Target, an acyl carrier protein from Actinomycetes: MRSEPEIREALRRWVLAKATGLEPVELTDQTPLFEERHVRSVHLPELLLLLERLRGAPIDVEDLRPGDFRDIDTLLRRFGDARGLTA

Starting antibody Fv: VH: QVQLVQSGAEVKKPGASVKVSCKASGYTFTDYDINWMRQAPGQGLEWMGWINPKSGETTYADKFQGRVTFTLDTSISTAYMELSRLRSDDTAVYYCARIDIEGPFVGGVKDIWGQGTLVTVSS VL: DVVMTQSPLSLPVTLGQPASISCRSSQSLPDSENPLVVHWYLQKPGQSPQLLIYLVFFRASGVPDRFSGSGSGTDFTLKISRVEAEDVGVYYCMQNSETSRTFGQGTKLEIK

A model of the two together, with the target as the first chain:
Amino acid sequence: MRSEPEIREALRRWVLAKATGLEPVELTDQTPLFEERHVRSVHLPELLLLLERLRGAPIDVEDLRPGDFRDIDTLLRRFGDARGLTA
Amino acid sequence: QVQLVQSGAEVKKPGASVKVSCKASGYTFTDYDINWMRQAPGQGLEWMGWINPKSGETTYADKFQGRVTFTLDTSISTAYMELSRLRSDDTAVYYCARIDIEGPFVGGVKDIWGQGTLVTVSS
Amino acid sequence: DVVMTQSPLSLPVTLGQPASISCRSSQSLPDSENPLVVHWYLQKPGQSPQLLIYLVFFRASGVPDRFSGSGSGTDFTLKISRVEAEDVGVYYCMQNSETSRTFGQGTKLEIK
């Protein structure tokens, strides 16, 4: 089980590993991930698995909405508090 | 308005070539790949390949490798598909499409398909 | 290289009843070395294909919520909770990888 700062750093590292030519200083928590093509849609299944590992709980795909994957802040807000369900 | 407008129907004899145009408007042409598909009468869709308008890089489906060529004229935002050594079973409607699945994460997917170009190959 | 196999190929349905279409890929999801995703298209009679469901789960803009997508591994499903007359057409699944796209054979949905 990971803290919010640990989840945020893991997501940041993953994004930088997928993006071509993105410098670390250019990536903020509000940087659009897919819109600016830093992350490609073919990698969405990998991102979902990463999010499940980081949050320690499955993601209910029926609850997914447009824009849930916009940026790192959105990912944390939408997926980062799975422990609320277990605590 | 974003659209892809294709050239008109063609009738060709076996052994000839056909070149279909696909003119883009309403968006930055070089930002999106152009895909080519075809659909024989009464049959399903086949992907033929794509071209990256920024780099000019092409990928051809195995079935069409060696017979199809994709080209561009970026000055008029137009993509071209040329199919050579035509056979009667190349009779089909040919489509160009901008397929962009990354857009959903900012408000929706914006697939844009051309209207189709019927190519008839007959003796 | 990825083959998409649809079933059924013909689907007669009574208005207001549910419908379900299956698509099986020859390559499993997820695969970090060869990533791919699955989309669903509808081609209404006389029209170009239109995107219905993308990335397995998400409805394209303007698609009614009676359409839903699901699946994992090799098996993917499109469901229509209550079929309407405007739903008539041919449904295709399509895989999307970094190097190719491949359509299933199509499923013709008809009102019986």
């Amino acid at each position: 089980m990971r803290s919010e700062p640990e989840i945020r750093e893991a997501l940041r590292r993953w994004v930088l590993a997928k993006a071509t030519g993105l410098e670390p200083v250019e990536l903020t928590d509000q940087t659009p991930l897919f819109e600016e093509r830093h992350v490609r849609s073919v990698h969405l299944p990998e991102l979902l698995l990463l999010l499940e590992r980081l949050r320690g709980a499955p993601i209910d795909v029926e609850d997914l909405r447009p824009g849930d994957f916009r940026d790192i802040d959105t990912l944390l807000r939408r997926f980062g508090d799975a422990r609320g369900l277990t605590a | 308005q974003v659209q892809l407008v294709q050239s008109g129907a063609e009738v060709k004899k076996p052994g000839a070539s056909v070149k279909v145009s696909c003119k883009a408007s309403g968006y930055t042409f070089t930002d999106y790949d152009i895909n080519w598909m075809r659909q024989a009468p009464g049959q399903g869709l086949e992907w033929m390949g794509w071209i990256n308008p920024k780099s000019g890089e092409t990928t051809y489906a195995d079935k069409f490798q060696g017979r199809v060529t994709f080209t561009l004229d970026t000055s008029i935002s137009t993509a071209y598909m040329e199919l050579s050594r035509l056979r009667s079973d190349d009779t089909a409607v040919y489509y160009c499409a901008r397929i962009d699945i990354e857009g959903p994460f900012v408000g929706g997917v914006k697939d844009i398909w051309g209207q189709g170009t019927l190519v008839t190959v007959s003796s | 290289d990825v083959v998409m196999t649809q079933s059924p190929l013909s689907l007669p349905v009574t208005l207001g009843q549910p419908a379900s279409i299956s698509c099986r890929s020859s390559q499993s999801l997820p695969d970090s070395e060869n990533p791919l995703v699955v989309h669903w298209y509808l081609q209404k009679p006389g029209q170009s294909p239109q995107l219905l469901i993308y990335l397995v789960f998400f409805r394209a803009s303007g698609v009614p919520d009676r359409f839903s997508g699901s699946g994992s591994g090799t098996d993917f499903t499109l469901k229509i909770s209550r079929v309407e007359a405007e739903d008539v057409g041919v449904y295709y699944c399509m895989q999307n990888s970094e190097t190719s796209r491949t359509f299933g054979q199509g499923t013709k949905l008809e009102i019986k």

The site centers on a helical stretch of the target from S41 to L49, with hydrophobic side chains at V42, L44, P45 and L48. Nearby lie F34, the charged E35, R37 and R40, and a segment from V61 to F69.

Antibody residues carry HC for the heavy chain or LC for the light chain, and unprefixed residues are the target's. Numbering is sequential along each chain. All structures and binding outcomes here are computational estimates, and none has been measured.

## Trial 1

Q: What does LC V37W do in CDR-L1?

A: It is predicted to weaken binding, so the start remains the reference, the best design so far. The valine rests against V42 and P45, while the variant cannot be placed reliably. Tryptophan is probably too large for this space.

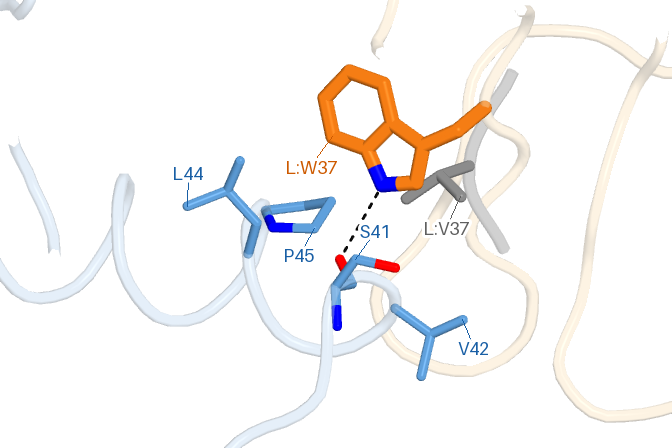
LC V37W near V42 and P45, with the old side chain gray, the new one orange and target residues blue. Here and below, any dashes link polar atoms that lie close in one sampled model; only those that persist from model to model count as bonds in the text.

## Trial 2

Q: How does HC E102Y, in CDR-H3, fare?

A: Predicted binding is about the same, and the reference stays. The glutamate touches R40 and hydrogen-bonds to S41. The tyrosine's placement is uncertain, but the tie suggests that glutamate is not essential here.

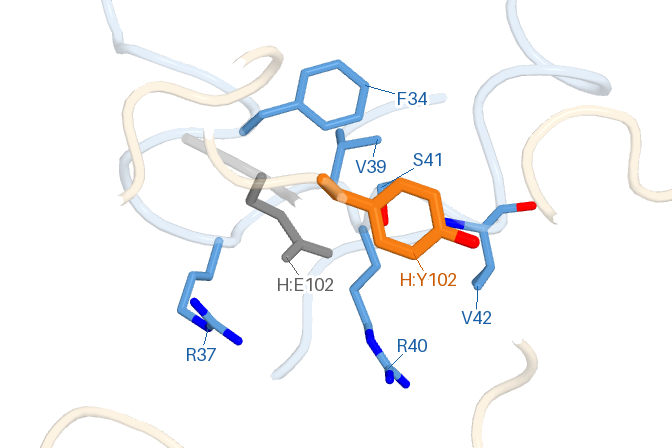
HC E102Y laid onto the reference pose, near R37, R40 and S41.

## Trial 3

Q: What about HC D100G with HC F105H, both in CDR-H3?

A: The pair underperforms in silico and is dropped. The aspartate only grazes R37, whereas the phenylalanine lies against F34, L44 and F69. A polar histidine may suit that patch poorly, or glycine may loosen the loop. The variant has no dependable pose to check.

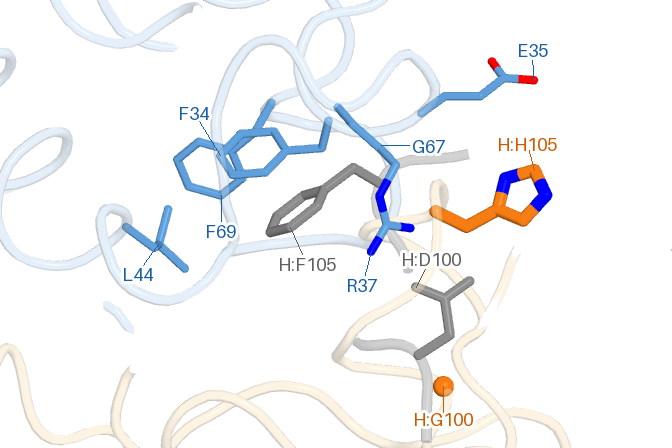
HC D100G and HC F105H laid onto the reference pose, near F34, R37, L44 and F69.

## Trial 4

Q: What follows from LC P30L and LC L36Y in CDR-L1?

A: The variant is a better predicted binder and becomes the reference. LC position 30 trades P45 for E46, while LC position 36 stays marginal, near V42. Elsewhere, LC F57 gains L48 and CDR-H3 loses several contacts with S41. Replacing a rigid proline may let the loop resettle, but neither substitution can be credited alone.

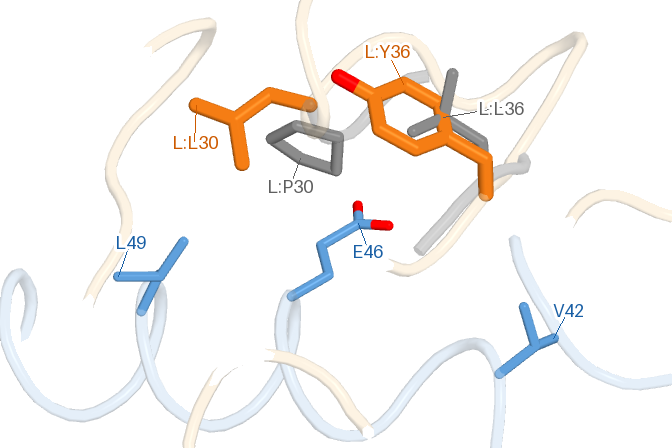
LC P30L and LC L36Y near V42, E46 and L49, with the old binder laid onto the new pose.

## Trial 5

Q: How does LC V56L, in CDR-L2, compare?

A: It is favored by the calculation and carried forward. Both side chains touch P45, so no new partner explains the gain. The longer leucine may fit the proline ring more closely.

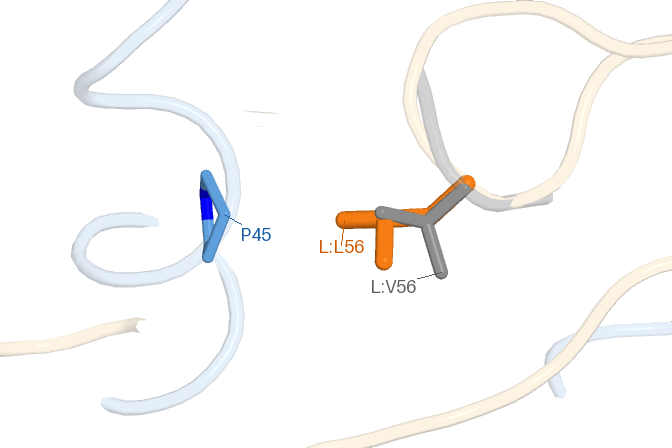
LC V56L beside P45, with the old binder laid onto the new pose.

## Trial 6

Q: What happens with HC P104F in CDR-H3 and LC E98M in CDR-L3?

A: The variant is less likely to bind, by the model, and is set aside. The proline meets F34, P66 and F69, while phenylalanine keeps only F69. Methionine touches R40 but gives up the glutamate's salt bridge to it and its contact with V42. Either loss could matter, even though HC E102 gains bonds to R40 and S41.

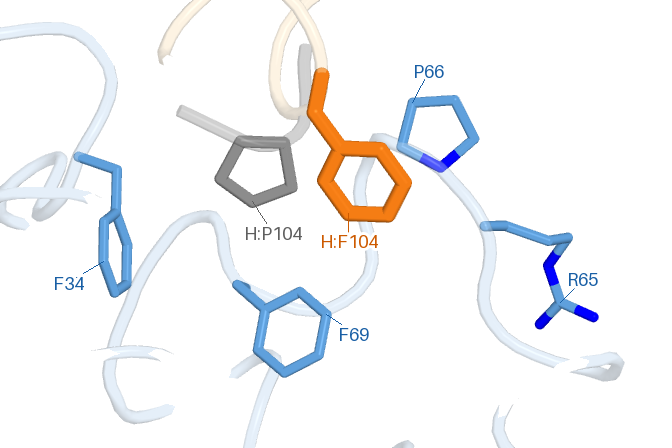
HC P104F near F34, P66 and F69.

## Trial 7

Q: What does HC I101F do in CDR-H3?

A: It gives a poorer predicted binder, so isoleucine stays. In the reference this residue makes a backbone hydrogen bond to S41, which the phenylalanine scarcely reaches. The larger ring may push the backbone out of position.

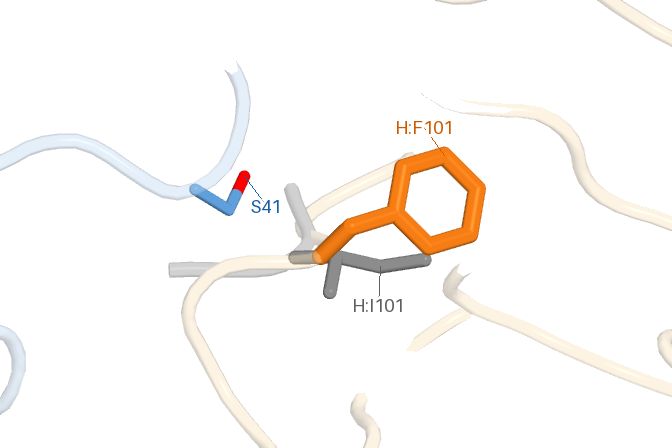
HC I101F beside S41.

## Trial 8

Q: What about LC Y54E in the framework with LC F58N in CDR-L2?

A: The calculation finds little difference, and the reference holds. The tyrosine only brushes P66, but the phenylalanine covers L44, L64, R65, P66 and F69. Neither replacement keeps a stable contact, and LC F57 loses L48. HC E102 gains a salt bridge to R40 and a hydrogen bond to S41, which may compensate.

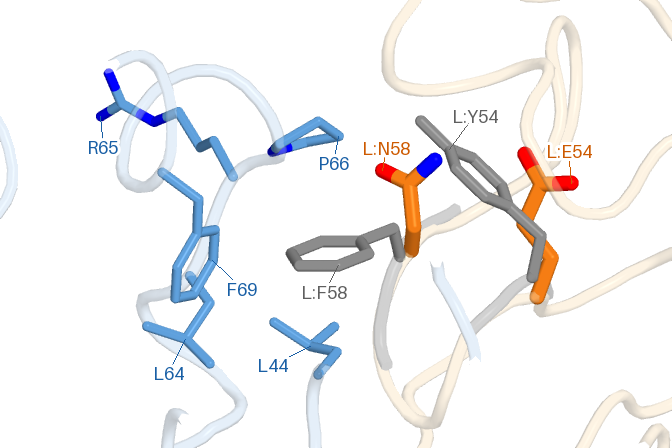
LC Y54E and LC F58N near L44, L64, P66 and F69.

## Trial 9

Q: How do LC L30N in CDR-L1 and LC E98Q in CDR-L3 fare?

A: They are disfavored by the calculation and dropped. Asparagine largely loses the leucine's contact with L49. Glutamine keeps V42 but, being neutral, cannot form the salt bridge to R40. Either change could be responsible, and new bonds from HC E102 to R40 and S41 apparently do not make up the loss.

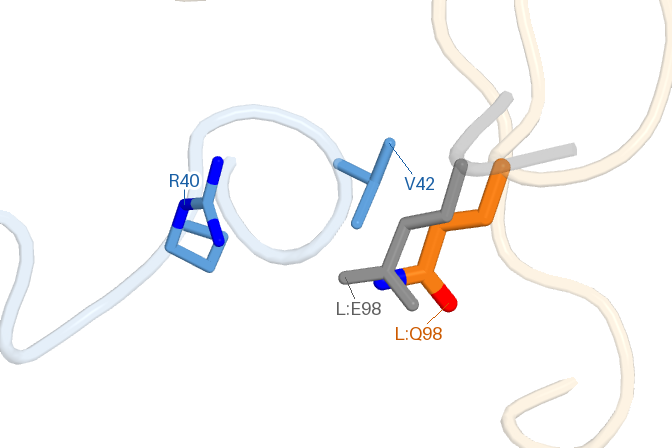
LC E98Q near R40 and V42.

## Trial 10

Q: What is the effect of LC F57L in CDR-L2?

A: It is predicted to weaken binding greatly, so phenylalanine stays. The ring spans L48, V61 and L64, whereas leucine meets only E62. The pose shifts: HC D31 and HC Y32 reach R37, while LC V37 loses V42 and LC F58 loses L44. The broad ring appears to anchor the antibody in a way that a smaller hydrophobic group cannot.

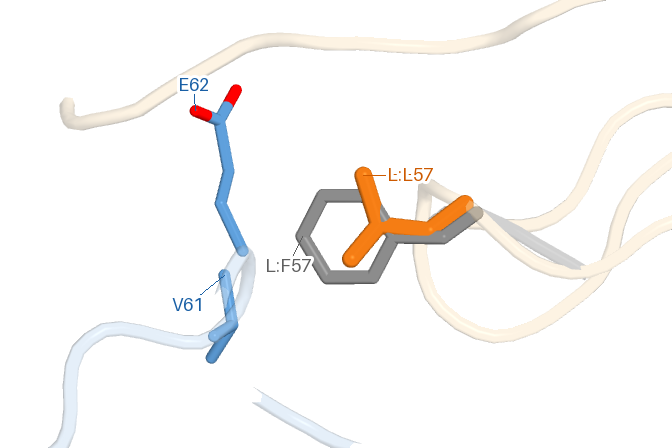
LC F57L near V61 and E62, with the old binder laid onto the new pose.

## Trial 11

Q: How does LC L55T, in CDR-L2, compare?

A: It performs about equally in silico and is not adopted. Leucine touches S41 and L44, and threonine keeps L44. A new hydrogen bond from HC E102 to S41 and a contact from HC V106 to E35 may offset the smaller side chain.

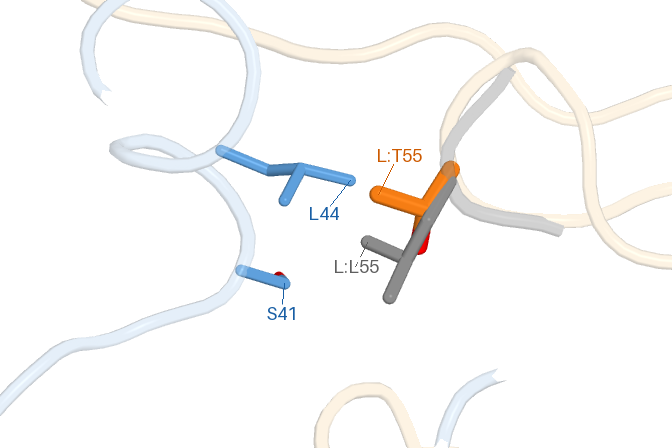
LC L55T near S41 and L44.

## Trial 12

Q: What does LC F58E do in the same loop?

A: The variant is far less likely to bind, by the model, and is discarded. The ring lies across L44, L64, R65, P66 and F69, and with glutamate no reliable pose emerges. Since asparagine is tolerated in the pair of trial 8, the likely problem is a negative charge on a mostly nonpolar surface, more than loss of the ring.

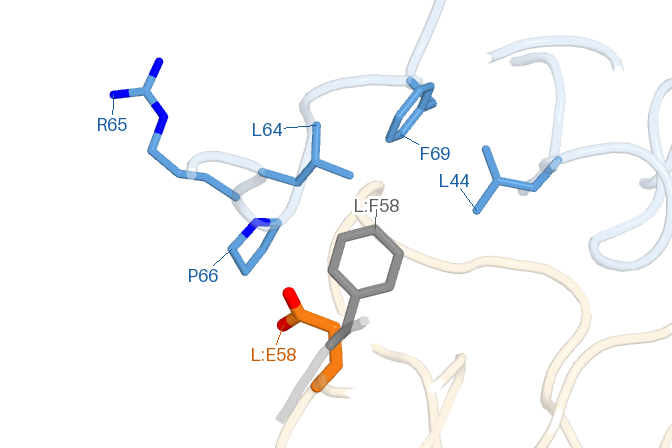
LC F58E near L44, L64, R65, P66 and F69.

## Trial 13

Q: What about LC L29H in CDR-L1?

A: It outperforms the reference in silico and takes its place. Both residues touch P45, so the contacts do not explain the difference. Possibly the flat histidine ring sits better against proline.

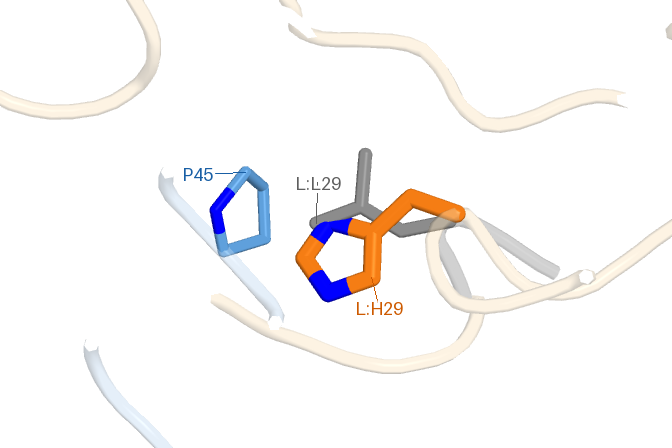
LC L29H beside P45.

## Trial 14

Q: How does LC Y36I, also in CDR-L1, fare?

A: It is a poorer predicted binder, and tyrosine stays. Tyrosine skims V42 and P45, and isoleucine skims only P45. Such faint contacts explain little, though the branched isoleucine might alter the loop's shape.

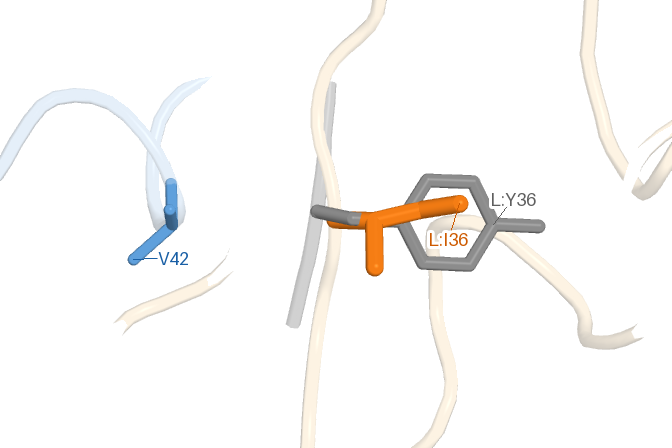
LC Y36I beside V42.

## Trial 15

Q: What follows from LC L55H in CDR-L2?

A: It is disfavored by the calculation and dropped. Leucine now touches only L44, while histidine touches both S41 and L44, so an added contact need not help. Because the small, polar threonine is tolerated, the ring's bulk or shape is a likelier cause than polarity.

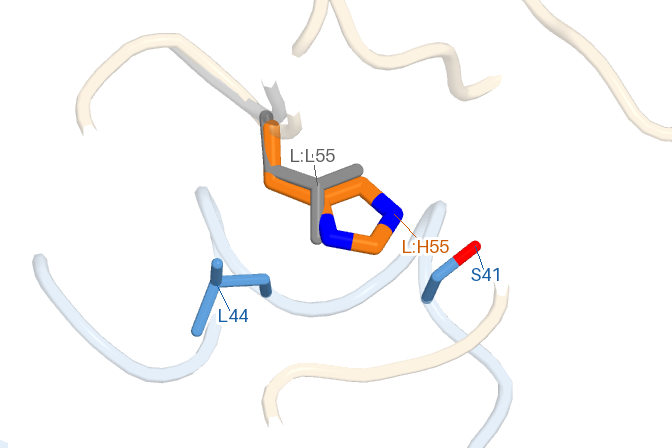
LC L55H near S41 and L44.

## Trial 16

Q: What happens with HC E102W in CDR-H3 and LC L30Y in CDR-L1?

A: Predicted binding is essentially unchanged, and the reference stays. Tryptophan keeps R37 but loses the salt bridge to R40, while tyrosine preserves the leucine's contacts with P45 and L49. L44 passes from LC F58 to HC P104. Both positions seem to accept an aromatic ring, although opposing effects could be cancelling.

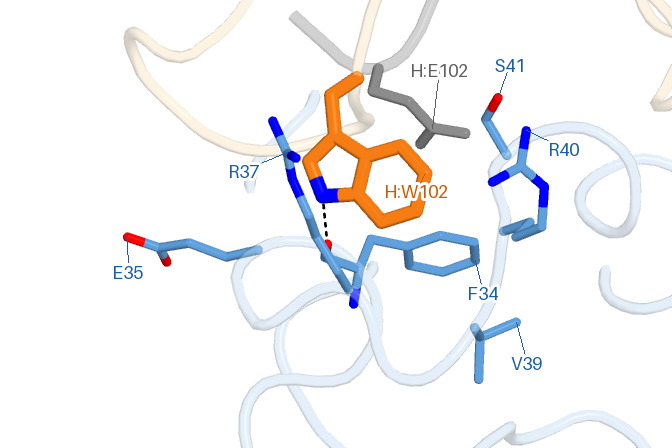
HC E102W near R37, R40 and S41.

## Trial 17

Q: What does LC L30K do in CDR-L1?

A: It makes a much poorer predicted binder and is not kept. Leucine covers P45 and L49, while lysine retains only L49. Placing a charge against this nonpolar surface is probably costly.

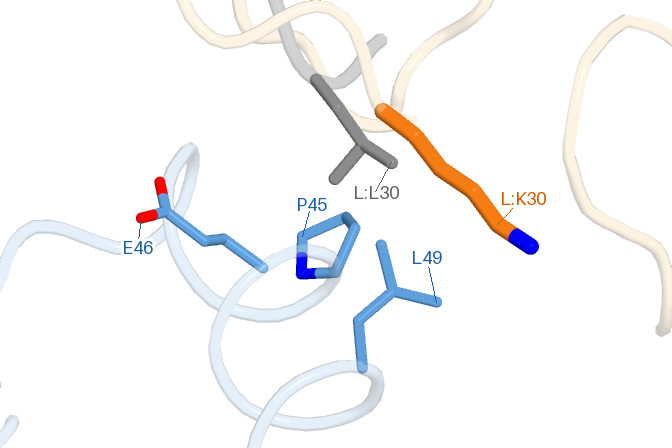
LC L30K near P45, E46 and L49.

## Trial 18

Q: How do LC F57Y in CDR-L2 and LC S97R in CDR-L3 compare?

A: Together they underperform in silico, and the reference holds. Tyrosine keeps the contacts with L48, V61 and L64, while arginine loses the serine's light touch on V42. A hydroxyl in a hydrophobic patch or a bulky new charge could be responsible, and the contacts do not settle which.

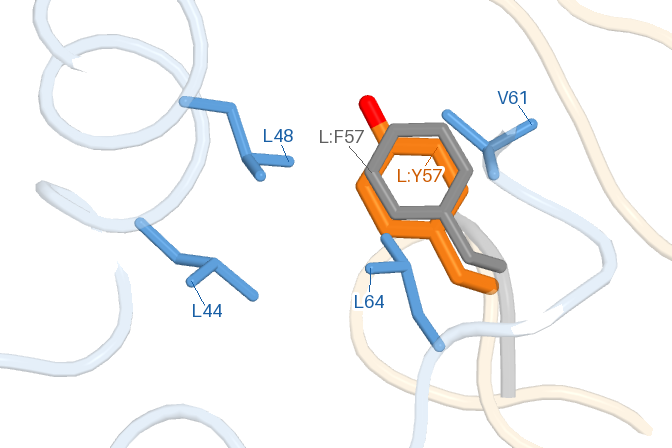
LC F57Y near L48, V61 and L64.

## The overall best design

The variant from trial 13 ranks highest: VH: QVQLVQSGAEVKKPGASVKVSCKASGYTFTDYDINWMRQAPGQGLEWMGWINPKSGETTYADKFQGRVTFTLDTSISTAYMELSRLRSDDTAVYYCARIDIEGPFVGGVKDIWGQGTLVTVSS VL: DVVMTQSPLSLPVTLGQPASISCRSSQSHLDSENPYVVHWYLQKPGQSPQLLIYLLFFRASGVPDRFSGSGSGTDFTLKISRVEAEDVGVYYCMQNSETSRTFGQGTKLEIK

It carries LC L29H, LC P30L, LC L36Y and LC V56L. It is a far better predicted binder than the start, and its interface is modelled with moderate confidence.

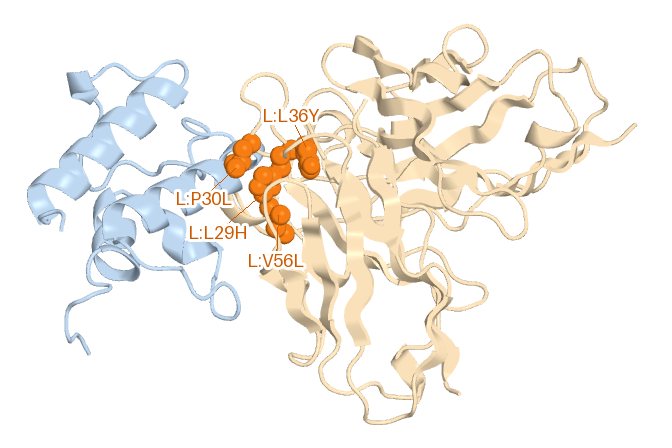
The final complex, with the target pale blue, the binder pale orange and side chains that differ from the start as orange spheres.

## What this target wants

The predictions favor a light chain that covers the target's hydrophobic surface with uncharged side chains of suitable size. They prefer phenylalanine at LC 57, against L48, V61 and L64. LC F58 covers the adjoining patch from L44 to F69, although a paired variant with asparagine there ties. Around P45, they favor LC H29, LC L56, a compact LC V37, and leucine or perhaps tyrosine at LC 30. Tyrosine is preferred to isoleucine at LC 36, and either leucine or threonine serves at LC 55.

At the polar edge, the favored design keeps the salt bridge from LC E98 to R40 and the backbone hydrogen bond from HC I101 to S41, with HC P104 on P66 and HC F105 on F34. Of these, only HC I101 is tested alone. HC 102 appears more permissive.

The calculations weigh most heavily against lysine at LC 30, glutamate at LC 58 and leucine at LC 57. They also disfavor the rings tried at LC 37, LC 55 and HC 101, where space seems limited.